# Side-chain preferences of an antibody Fv against a NIPSNAP domain

A leucine that follows two consecutive glycines in a loop is the most distinctive residue of this site on a NIPSNAP domain-containing protein from Actinomycetes. Around it lie two loop phenylalanines, a pair of histidines and one face of a helix.

Target sequence: MSYRHQILRNLKFGTLADFVGAEKEKNALRIQAGLTPYAIWSPAFGGLHHLVLEAEFESMAAFEAEHLAAKAIDGIAALNARQLECVIEGTAQDRMQRLSLEAGQA

Starting antibody Fv: VH: EVQLVESGGGLVQPGGSLRLSCAASGFTFSDYYMNWVRQAPGKGLEWVGQIENKADGSTTHYAESVKGRFTISRDDSKNSLYLQMNSLKTEDTAVYYCARNAEGSFEGFDYWGQGTTVTVSS VL: DIVMTQTPLSLSVTPGQPASISCKSSQSLNVLLDRNFLNWVLQKPGQSPQRLIYEATNRASGVPDRFSGSGSGTDFTLKISRVEAEDVGVYYCMQYLNSTTFGQGTKLEIK

Predicted complex (target, then binder):
């Protein structure tokens, strides 16, 4: 995997279970469609309302094809809307990164 | 050793105000989320609110029963947690405990203070 | 808010006998990392609360191994294999997934 998509979300207090539940449902739909599911990373220390969702892709073209295919899945829009209600307005960020050095390379 | 010592409790009339303090020692106070929990006479425990650590901006959260009347604050230079209670009602009568979130996000509350008593009575 | 319901609300136990306390949550507590966001807390007479169990099943430091927690999702149990006189007090389950809420408490007494 040479590309990493990270989704950074700061959640309104008390909405963690709703947000994570919706992401688990989206992952079930992604897997059923043969698409890449996202991992959920939470703080090991402190509060749990500051999440990073992460998935890896072989190329930017693969990411864009999967993004378009995921948008076409019945129910995805409703799940995205549920998640939007959980996010503190104006704090959502996404990052797309390319691998430049593998661990263990000299 | 981790220690949490509450103070500032007393007798107050309905509509009055009171400020509670929790003195912390034995740990890096600014790294921890802190909570207030209360217990009315002969009743169970009720969460009052939480303040996040310094790194997360010391953001506060409250139970609906106290929102708008109570304010949690912290002074990391004094290792102290505060609860400002305004517009007090008789149902606010309780022992008030401060409690620390465990360092691990998944471990709940690991240390509790001894409590301080607030009595709201006409 | 997630409602925590304990049963029974009181127990009277002969020393040396087992005790069991049930706690049910109105929502699942294992929605993240398959970890259950549940403490069991003991308040001995005249004392402040102290943590017994975290993540539903793990004993806190210094807690005797006669205490055990079990369950997942919405149904949780605290067991004391052999009740001793020092175990008297009120036991609370506590969730910390969304905000924090406590069960009503279970008072344990020695007969």
């Amino acid at each position: 995997m040479s590309y990493r998509h990270q989704i950074l979300r700061n959640l309104k207090f008390g909405t963690l279970a709703d947000f994570v539940g919706a992401e688990k449902e989206k992952n079930a739909l992604r897997i059923q469609a043969g698409l890449t599911p996202y991992a959920i990373w939470s703080p090991a220390f402190g509060g749990l309302h500051h999440l990073v969702l992460e998935a890896e892709f072989e190329s930017m073209a693969a990411f864009e094809a999967e993004h378009l295919a995921a948008k076409a899945i019945d129910g995805i829009a409703a799940l995205n809307a549920r998640q939007l209600e959980c996010v503190i307005e104006g704090t959502a960020q996404d990052r797309m990164q390319r691998l430049s050095l593998e661990a263990g390379q000299a | 050793e981790v220690q949490l010592v509450e103070s500032g409790g007393g007798l107050v009339q309905p509509g009055g105000s009171l400020r509670l303090s929790c003195a912390a020692s034995g740990f890096t106070f600014s790294d921890y989320y802190m909570n207030w929990v209360r217990q009315a006479p002969g009743k169970g425990l009720e969460w009052v609110g939480q303040i996040e650590n310094k790194a997360d901006g010391s953001t506060t959260h409250y139970a609906e029963s106290v929102k708008g009347r109570f304010t949690i604050s912290r002074d990391d230079s004094k290792n102290s947690l505060y609860l400002q209670m305004n517009s007090l009602k008789t149902e606010d009568t309780a022992v008030y405990y401060c409690a620390r979130n465990a360092e691990g996000s998944f471990e709940g509350f690991d240390y509790w203070g001894q409590g301080t008593t607030v009595t709201v009575s006409s | 808010d997630i409602v925590m319901t304990q049963t029974p609300l009181s127990l009277s136990v002969t020393p040396g006998q087992p005790a069991s306390i049930s706690c049910k949550s109105s929502q699942s507590l294992n929605v993240l990392l398959d970890r259950n966001f549940l403490n069991w807390v003991l308040q001995k007479p005249g004392q402040s609360p102290q943590r017994l169990i975290y993540e539903a099943t793990n004993r806190a430091s210094g807690v005797p191994d006669r205490f055990s927690g079990s369950g997942s999702g919405t149904d949780f149990t605290l067991k004391i294999s052999r009740v001793e006189a020092e175990d008297v007090g009120v036991y609370y389950c506590m969730q910390y997934l969304n905000s924090t809420t406590f069960g009503q408490g279970t008072k344990l007494e020695i007969k």

Binder residues carry the prefix VH or VL and are numbered sequentially along each chain; residues without a prefix belong to the target. Each candidate is compared with the template, the best design so far. All structures and outcomes are computed, and none has been checked by experiment.

## 1. VL V31Q

With VL V31Q, in CDR-L1, predicted affinity falls. The valine rests against target A17, while its backbone hydrogen-bonds to K24. The mutant cannot be placed reliably, but a longer, polar side chain plausibly suits this small nonpolar contact less well.

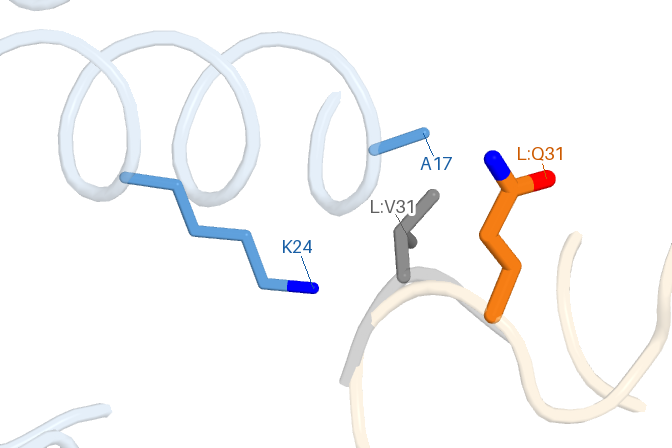
VL V31Q, with the old side chain in gray, the new one in orange, and target A17 and K24 in blue. The close-ups each come from a single predicted structure, whose polar contacts are dashed; a bond that most other predictions lack is treated as absent in the text.

## 2. VL N98S

The CDR-L3 mutation VL N98S is predicted to be neutral and is not kept. Serine still lies against target G14 but loses asparagine's hydrogen bond to that backbone, suggesting that this bond alone contributes little.

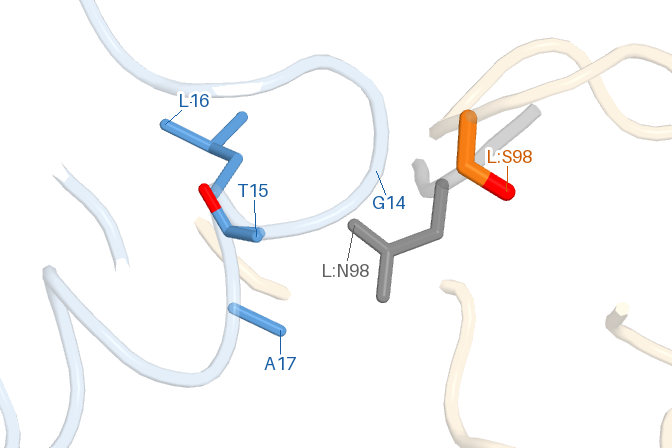
VL N98S beside target G14, T15, L16 and A17.

## 3. VH G104N

VH G104N, in CDR-H3, leaves predicted affinity about level, so the template stands. Like glycine, asparagine only grazes target A44 and F45. Neighbouring VH S105 loses side-chain hydrogen bonds to the backbone of those residues, at no evident net cost.

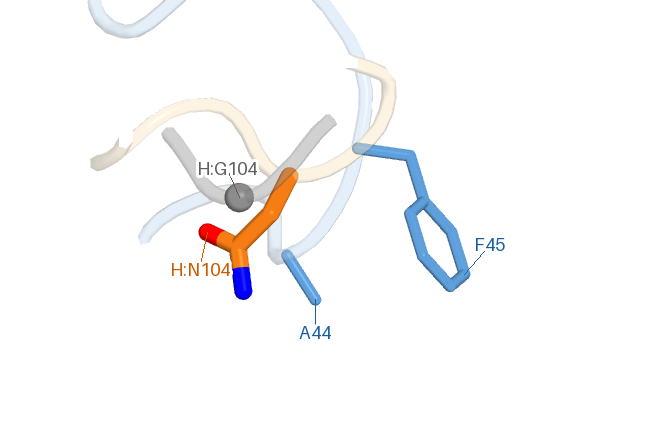
VH G104N with target A44 and F45.

## 4. VH D56L

The candidate carrying VH D56L, in CDR-H2, is predicted to bind worse. The aspartate makes only marginal contact with target G47 and H50, and the mutant yields no dependable model, so the contacts do not explain the loss.

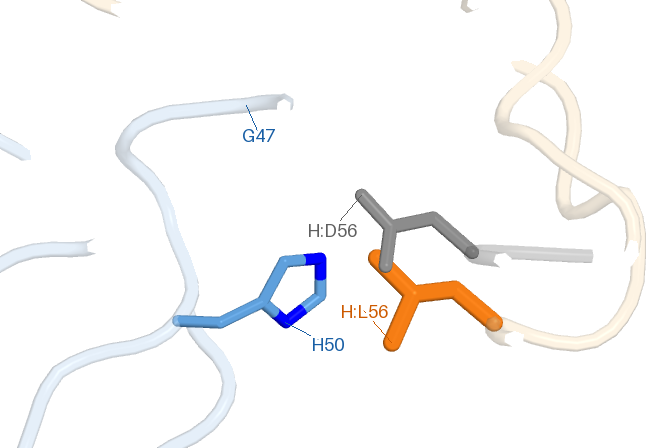
VH D56L near target G47 and H50.

## 5. VL L32D

Predicted binding is weaker with VL L32D. This CDR-L1 leucine sits against V20 on the target helix. The new arrangement is uncertain, but a carboxylate would probably pay to shed water beside such a nonpolar surface.

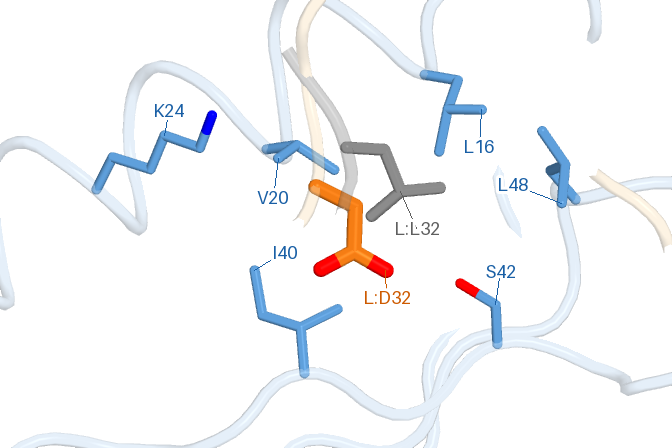
VL L32D among target L16, V20, K24 and L48.

## 6. VH Q50F, VH E103V, VL N98Q and VL S99L

Together, VH Q50F, VH E103V, VL N98Q and VL S99L lower predicted affinity. In the template, VL S99 contacts target F13 and VH Q50 just reaches it, while VH E103 meets F45 and VL N98 bonds to G14. Larger side chains may crowd F13, but no reliable structure shows this, and no single mutation can be blamed.

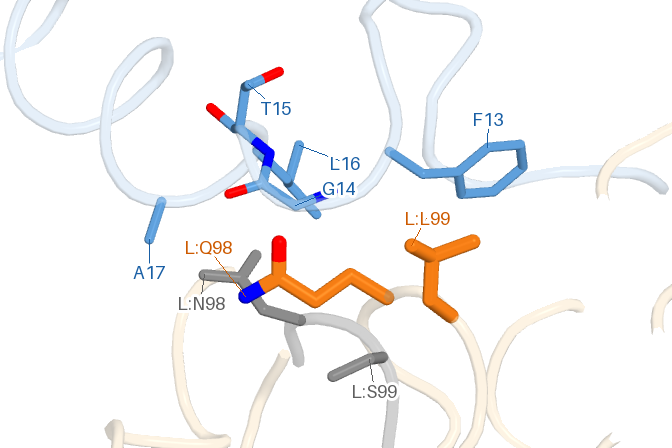
VL N98Q and VL S99L beside target F13 through A17.

## 7. VH S105L, VH F106A, VL F37V and VL N98S

The combination of VH S105L, VH F106A, VL F37V and VL N98S is predicted to be deleterious. VH S105 normally hydrogen-bonds to the target backbone from P43 to G46, and both phenylalanines press against L48. Leucine has no hydroxyl, and alanine and valine offer less surface than aromatic rings. Either loss could matter, although the mutant's geometry is unresolved.

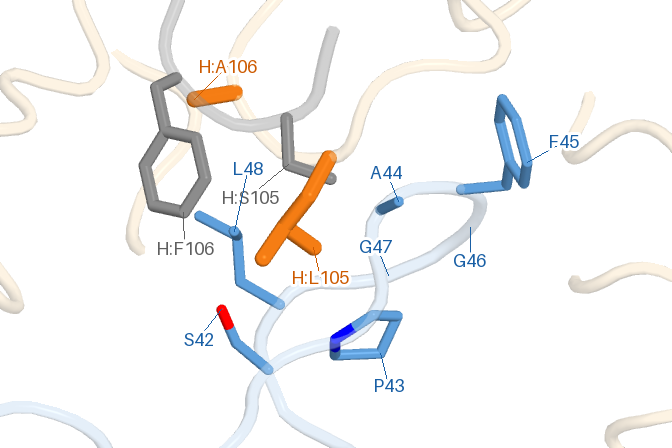
VH S105L and VH F106A along the target loop from S42 to L48.

## 8. VL V31W

Predicted affinity is lower for VL V31W. No trustworthy model shows what becomes of valine's contacts with target A17 and K24. Since polar glutamine and aromatic tryptophan both fare poorly, the constraint may be size or shape.

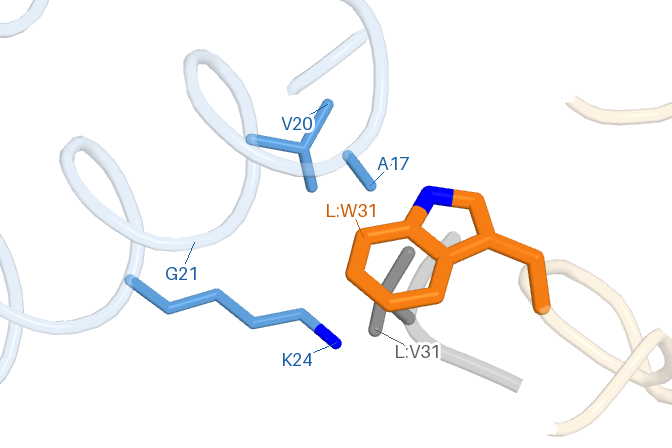
VL V31W with target A17, V20, G21 and K24.

## 9. VL L97K

VL L97K, in CDR-L3, makes predicted binding far weaker. The leucine covers target L16 and A17, whereas the lysine variant has no well-defined placement. The likely penalty is a charge brought into a hydrophobic contact.

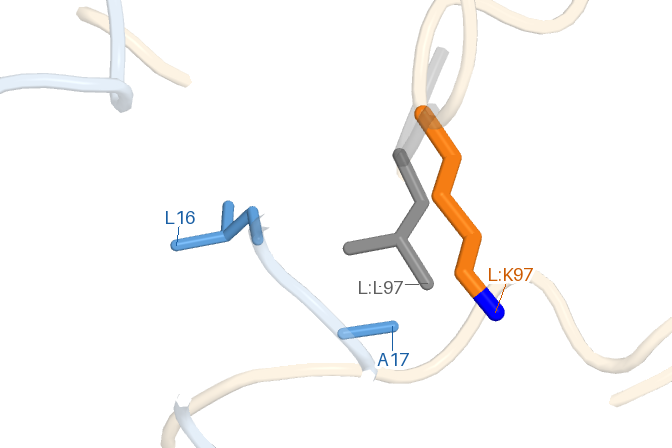
VL L97K beside target L16 and A17.

## 10. VL L32W, VL F37I, VL N98H and VL S99W

A candidate combining VL L32W, VL F37I, VL N98H and VL S99W is predicted to bind worse. The original residues touch target V20, L48, G14 and F13, respectively; the new contacts cannot be assigned with confidence. The tryptophans may overfill the interface, but their effects are inseparable from the others.

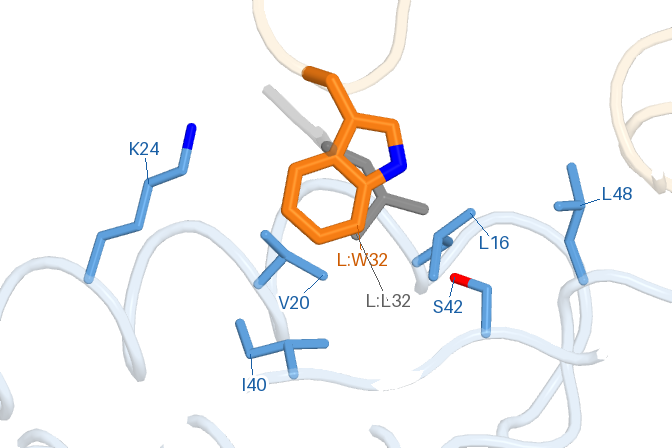
VL L32W among target L16, V20, K24 and L48.

## 11. VH G104M

With VH G104M, predicted affinity rises, and this candidate becomes the template. Where glycine only skims target A44 and F45, methionine packs against F45. Its flexible, nonpolar side chain appears to supply a hydrophobic contact that asparagine at this position does not.

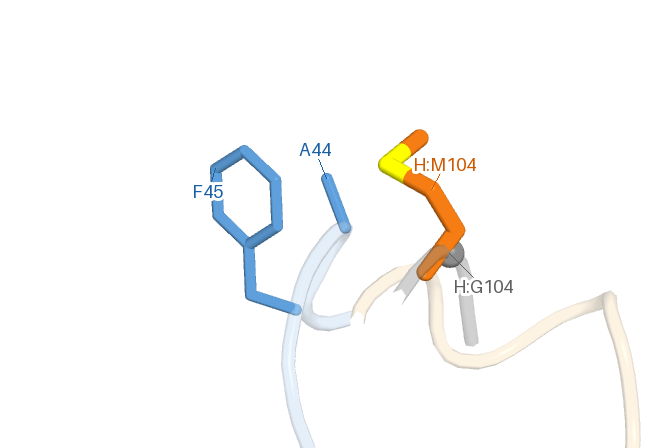
VH G104M with target A44 and F45.

## 12. VH E103P, VL V31I, VL N98D and VL T100I

Adding VH E103P, VL V31I, VL N98D and VL T100I makes predicted binding far stronger, and all four enter the template.

The contacts change most at VL D98. Where asparagine bonds only to target G14, aspartate hydrogen-bonds to the backbone of G14, T15 and L16 and also to H49, while packing against G14, L16 and H49. A carboxylate is well suited to the backbone NH groups at the start of a helix, which could explain a gain that serine does not deliver.

VH P103 keeps glutamate's backbone hydrogen bond with target G46, gives up its contact with F45 and may stiffen CDR-H3. VL I31, branched like valine, stays against A17 but loses the bond to K24. Neither VL T100 nor VL I100 contacts the target consistently. Elsewhere, VH E52 gains contact with H50, and VL L32 with L48. The aspartate is an attractive explanation, but no candidate isolates it.

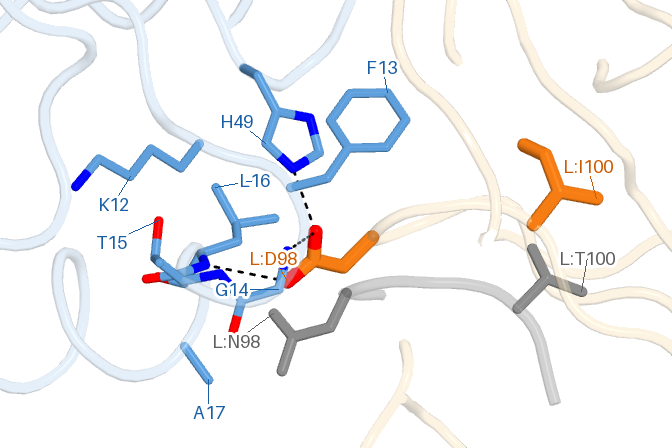
VL N98D and VL T100I with target K12 through A17 and H49.

## 13. VH Y33K

Predicted affinity falls sharply with VH Y33K, in CDR-H1. Lysine still lies over target G46 and G47 but lacks tyrosine's hydrogen bonds to the G47 backbone and H50. Other contacts shift too: F45 meets VH P103 instead of VH M104, and VL I31 gains V20 and K24, while VL L32 loses L16 and VL D98 no longer packs against H49. A flat ring with a hydroxyl probably matches the glycine pair better and helps position the wider interface.

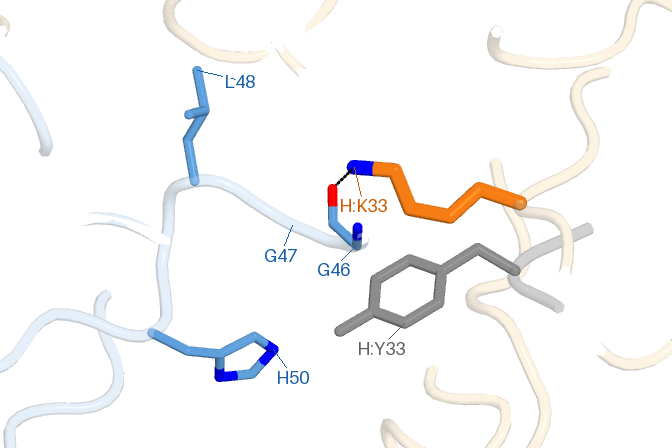
VH Y33K near target G46, G47, L48 and H50.

## 14. VL L32I

VL L32I is predicted to be neutral, and the template keeps leucine. That leucine now rests on target L16 and L48, whereas isoleucine merely brushes L16, V20 and S42. Given the loss with aspartate, nonpolar character seems to matter more here than exact fit.

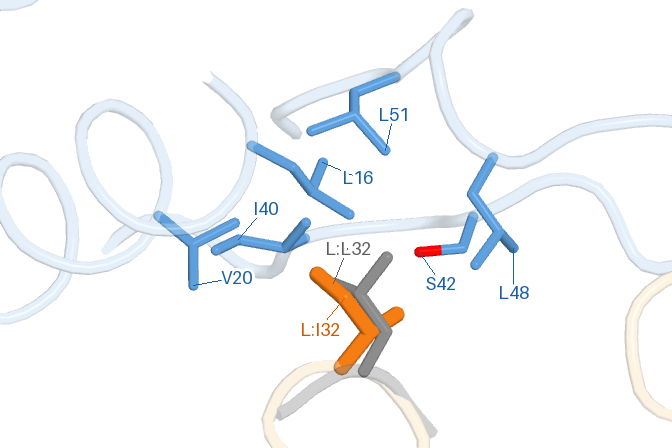
VL L32I among target L16, V20, S42 and L48.

## 15. VL L97R

The VL L97R candidate is predicted to bind worse. Leucine sits against target L16, but arginine makes only glancing contact with L16, A17, L48 and H49. Packing is also lost between VL L32 and both L16 and L48, and between VL D98 and H49. As with lysine, a long cationic side chain appears ill suited to this hydrophobic patch.

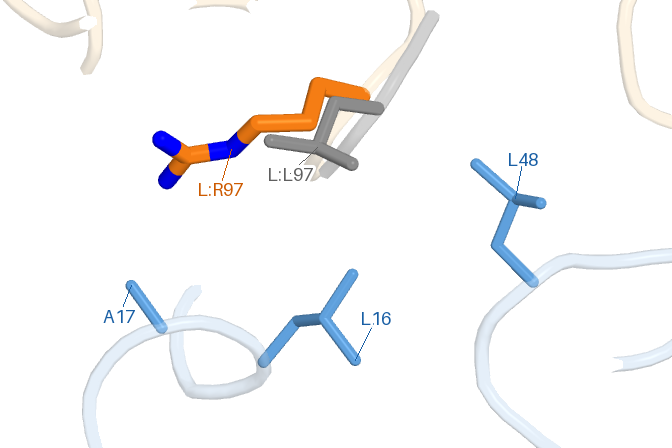
VL L97R beside target L16, A17 and L48.

## 16. VL L33N

Predicted affinity is higher with VL L33N, in CDR-L1, and the mutation is kept. Leucine touches target S42, whereas asparagine has no persistent partner on the target, and VL L32 also loses contact with L16. These changes do not explain the gain, though a polar residue may suit a position at the interface edge.

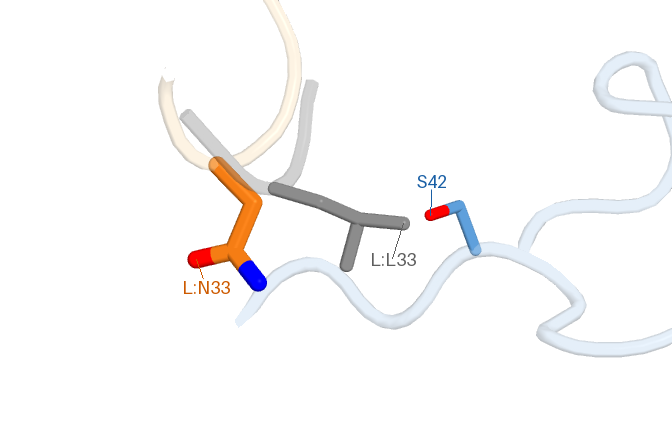
VL L33N near target S42.

## What the target asks of a binder

The best design is candidate 16, which is predicted to bind far better than the start and has a confidently modelled interface. It carries VH E103P, VH G104M, VL V31I, VL L33N, VL N98D and VL T100I.

Final sequence: VH: EVQLVESGGGLVQPGGSLRLSCAASGFTFSDYYMNWVRQAPGKGLEWVGQIENKADGSTTHYAESVKGRFTISRDDSKNSLYLQMNSLKTEDTAVYYCARNAPMSFEGFDYWGQGTTVTVSS VL: DIVMTQTPLSLSVTPGQPASISCKSSQSLNILNDRNFLNWVLQKPGQSPQRLIYEATNRASGVPDRFSGSGSGTDFTLKISRVEAEDVGVYYCMQYLDSITFGQGTKLEIK

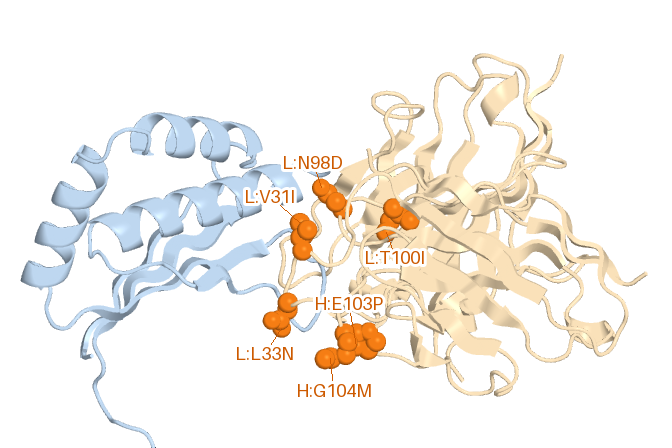
The final complex, with the target in pale blue, the binder in pale orange and side chains that differ from the start as orange spheres.

Along the target loop from P43 to L48, the predictions favor backbone hydrogen bonding surrounded by nonpolar packing. VH Y33 covers the glycine pair, VH S105 and VH P103 bond to the backbone, and VH M104 meets F45. VL L32 and VL F37 lie against L48, with acidic VH E52 and VH D56 beside nearby H50.

Where the other loop enters the helix, they favor leucine at VL 97 against L16 and a compact, branched residue at VL 31 against A17. Aspartate at VL 98 appears to suit the backbone from G14 to L16, although its support, like that for VH P103, comes from a combined change. Target F13 is held by framework residues VH W47 and VH H61 and the small VL S99, while VL 33 does better as asparagine than as leucine.

The predictions disfavor positive charge at VL 97, aspartate at VL 32, long or bulky residues at VL 31, lysine at VH 33 and leucine at VH 56. Less certainly, they also argue against adding bulk around F13 or removing the hydroxyl and rings that surround L48.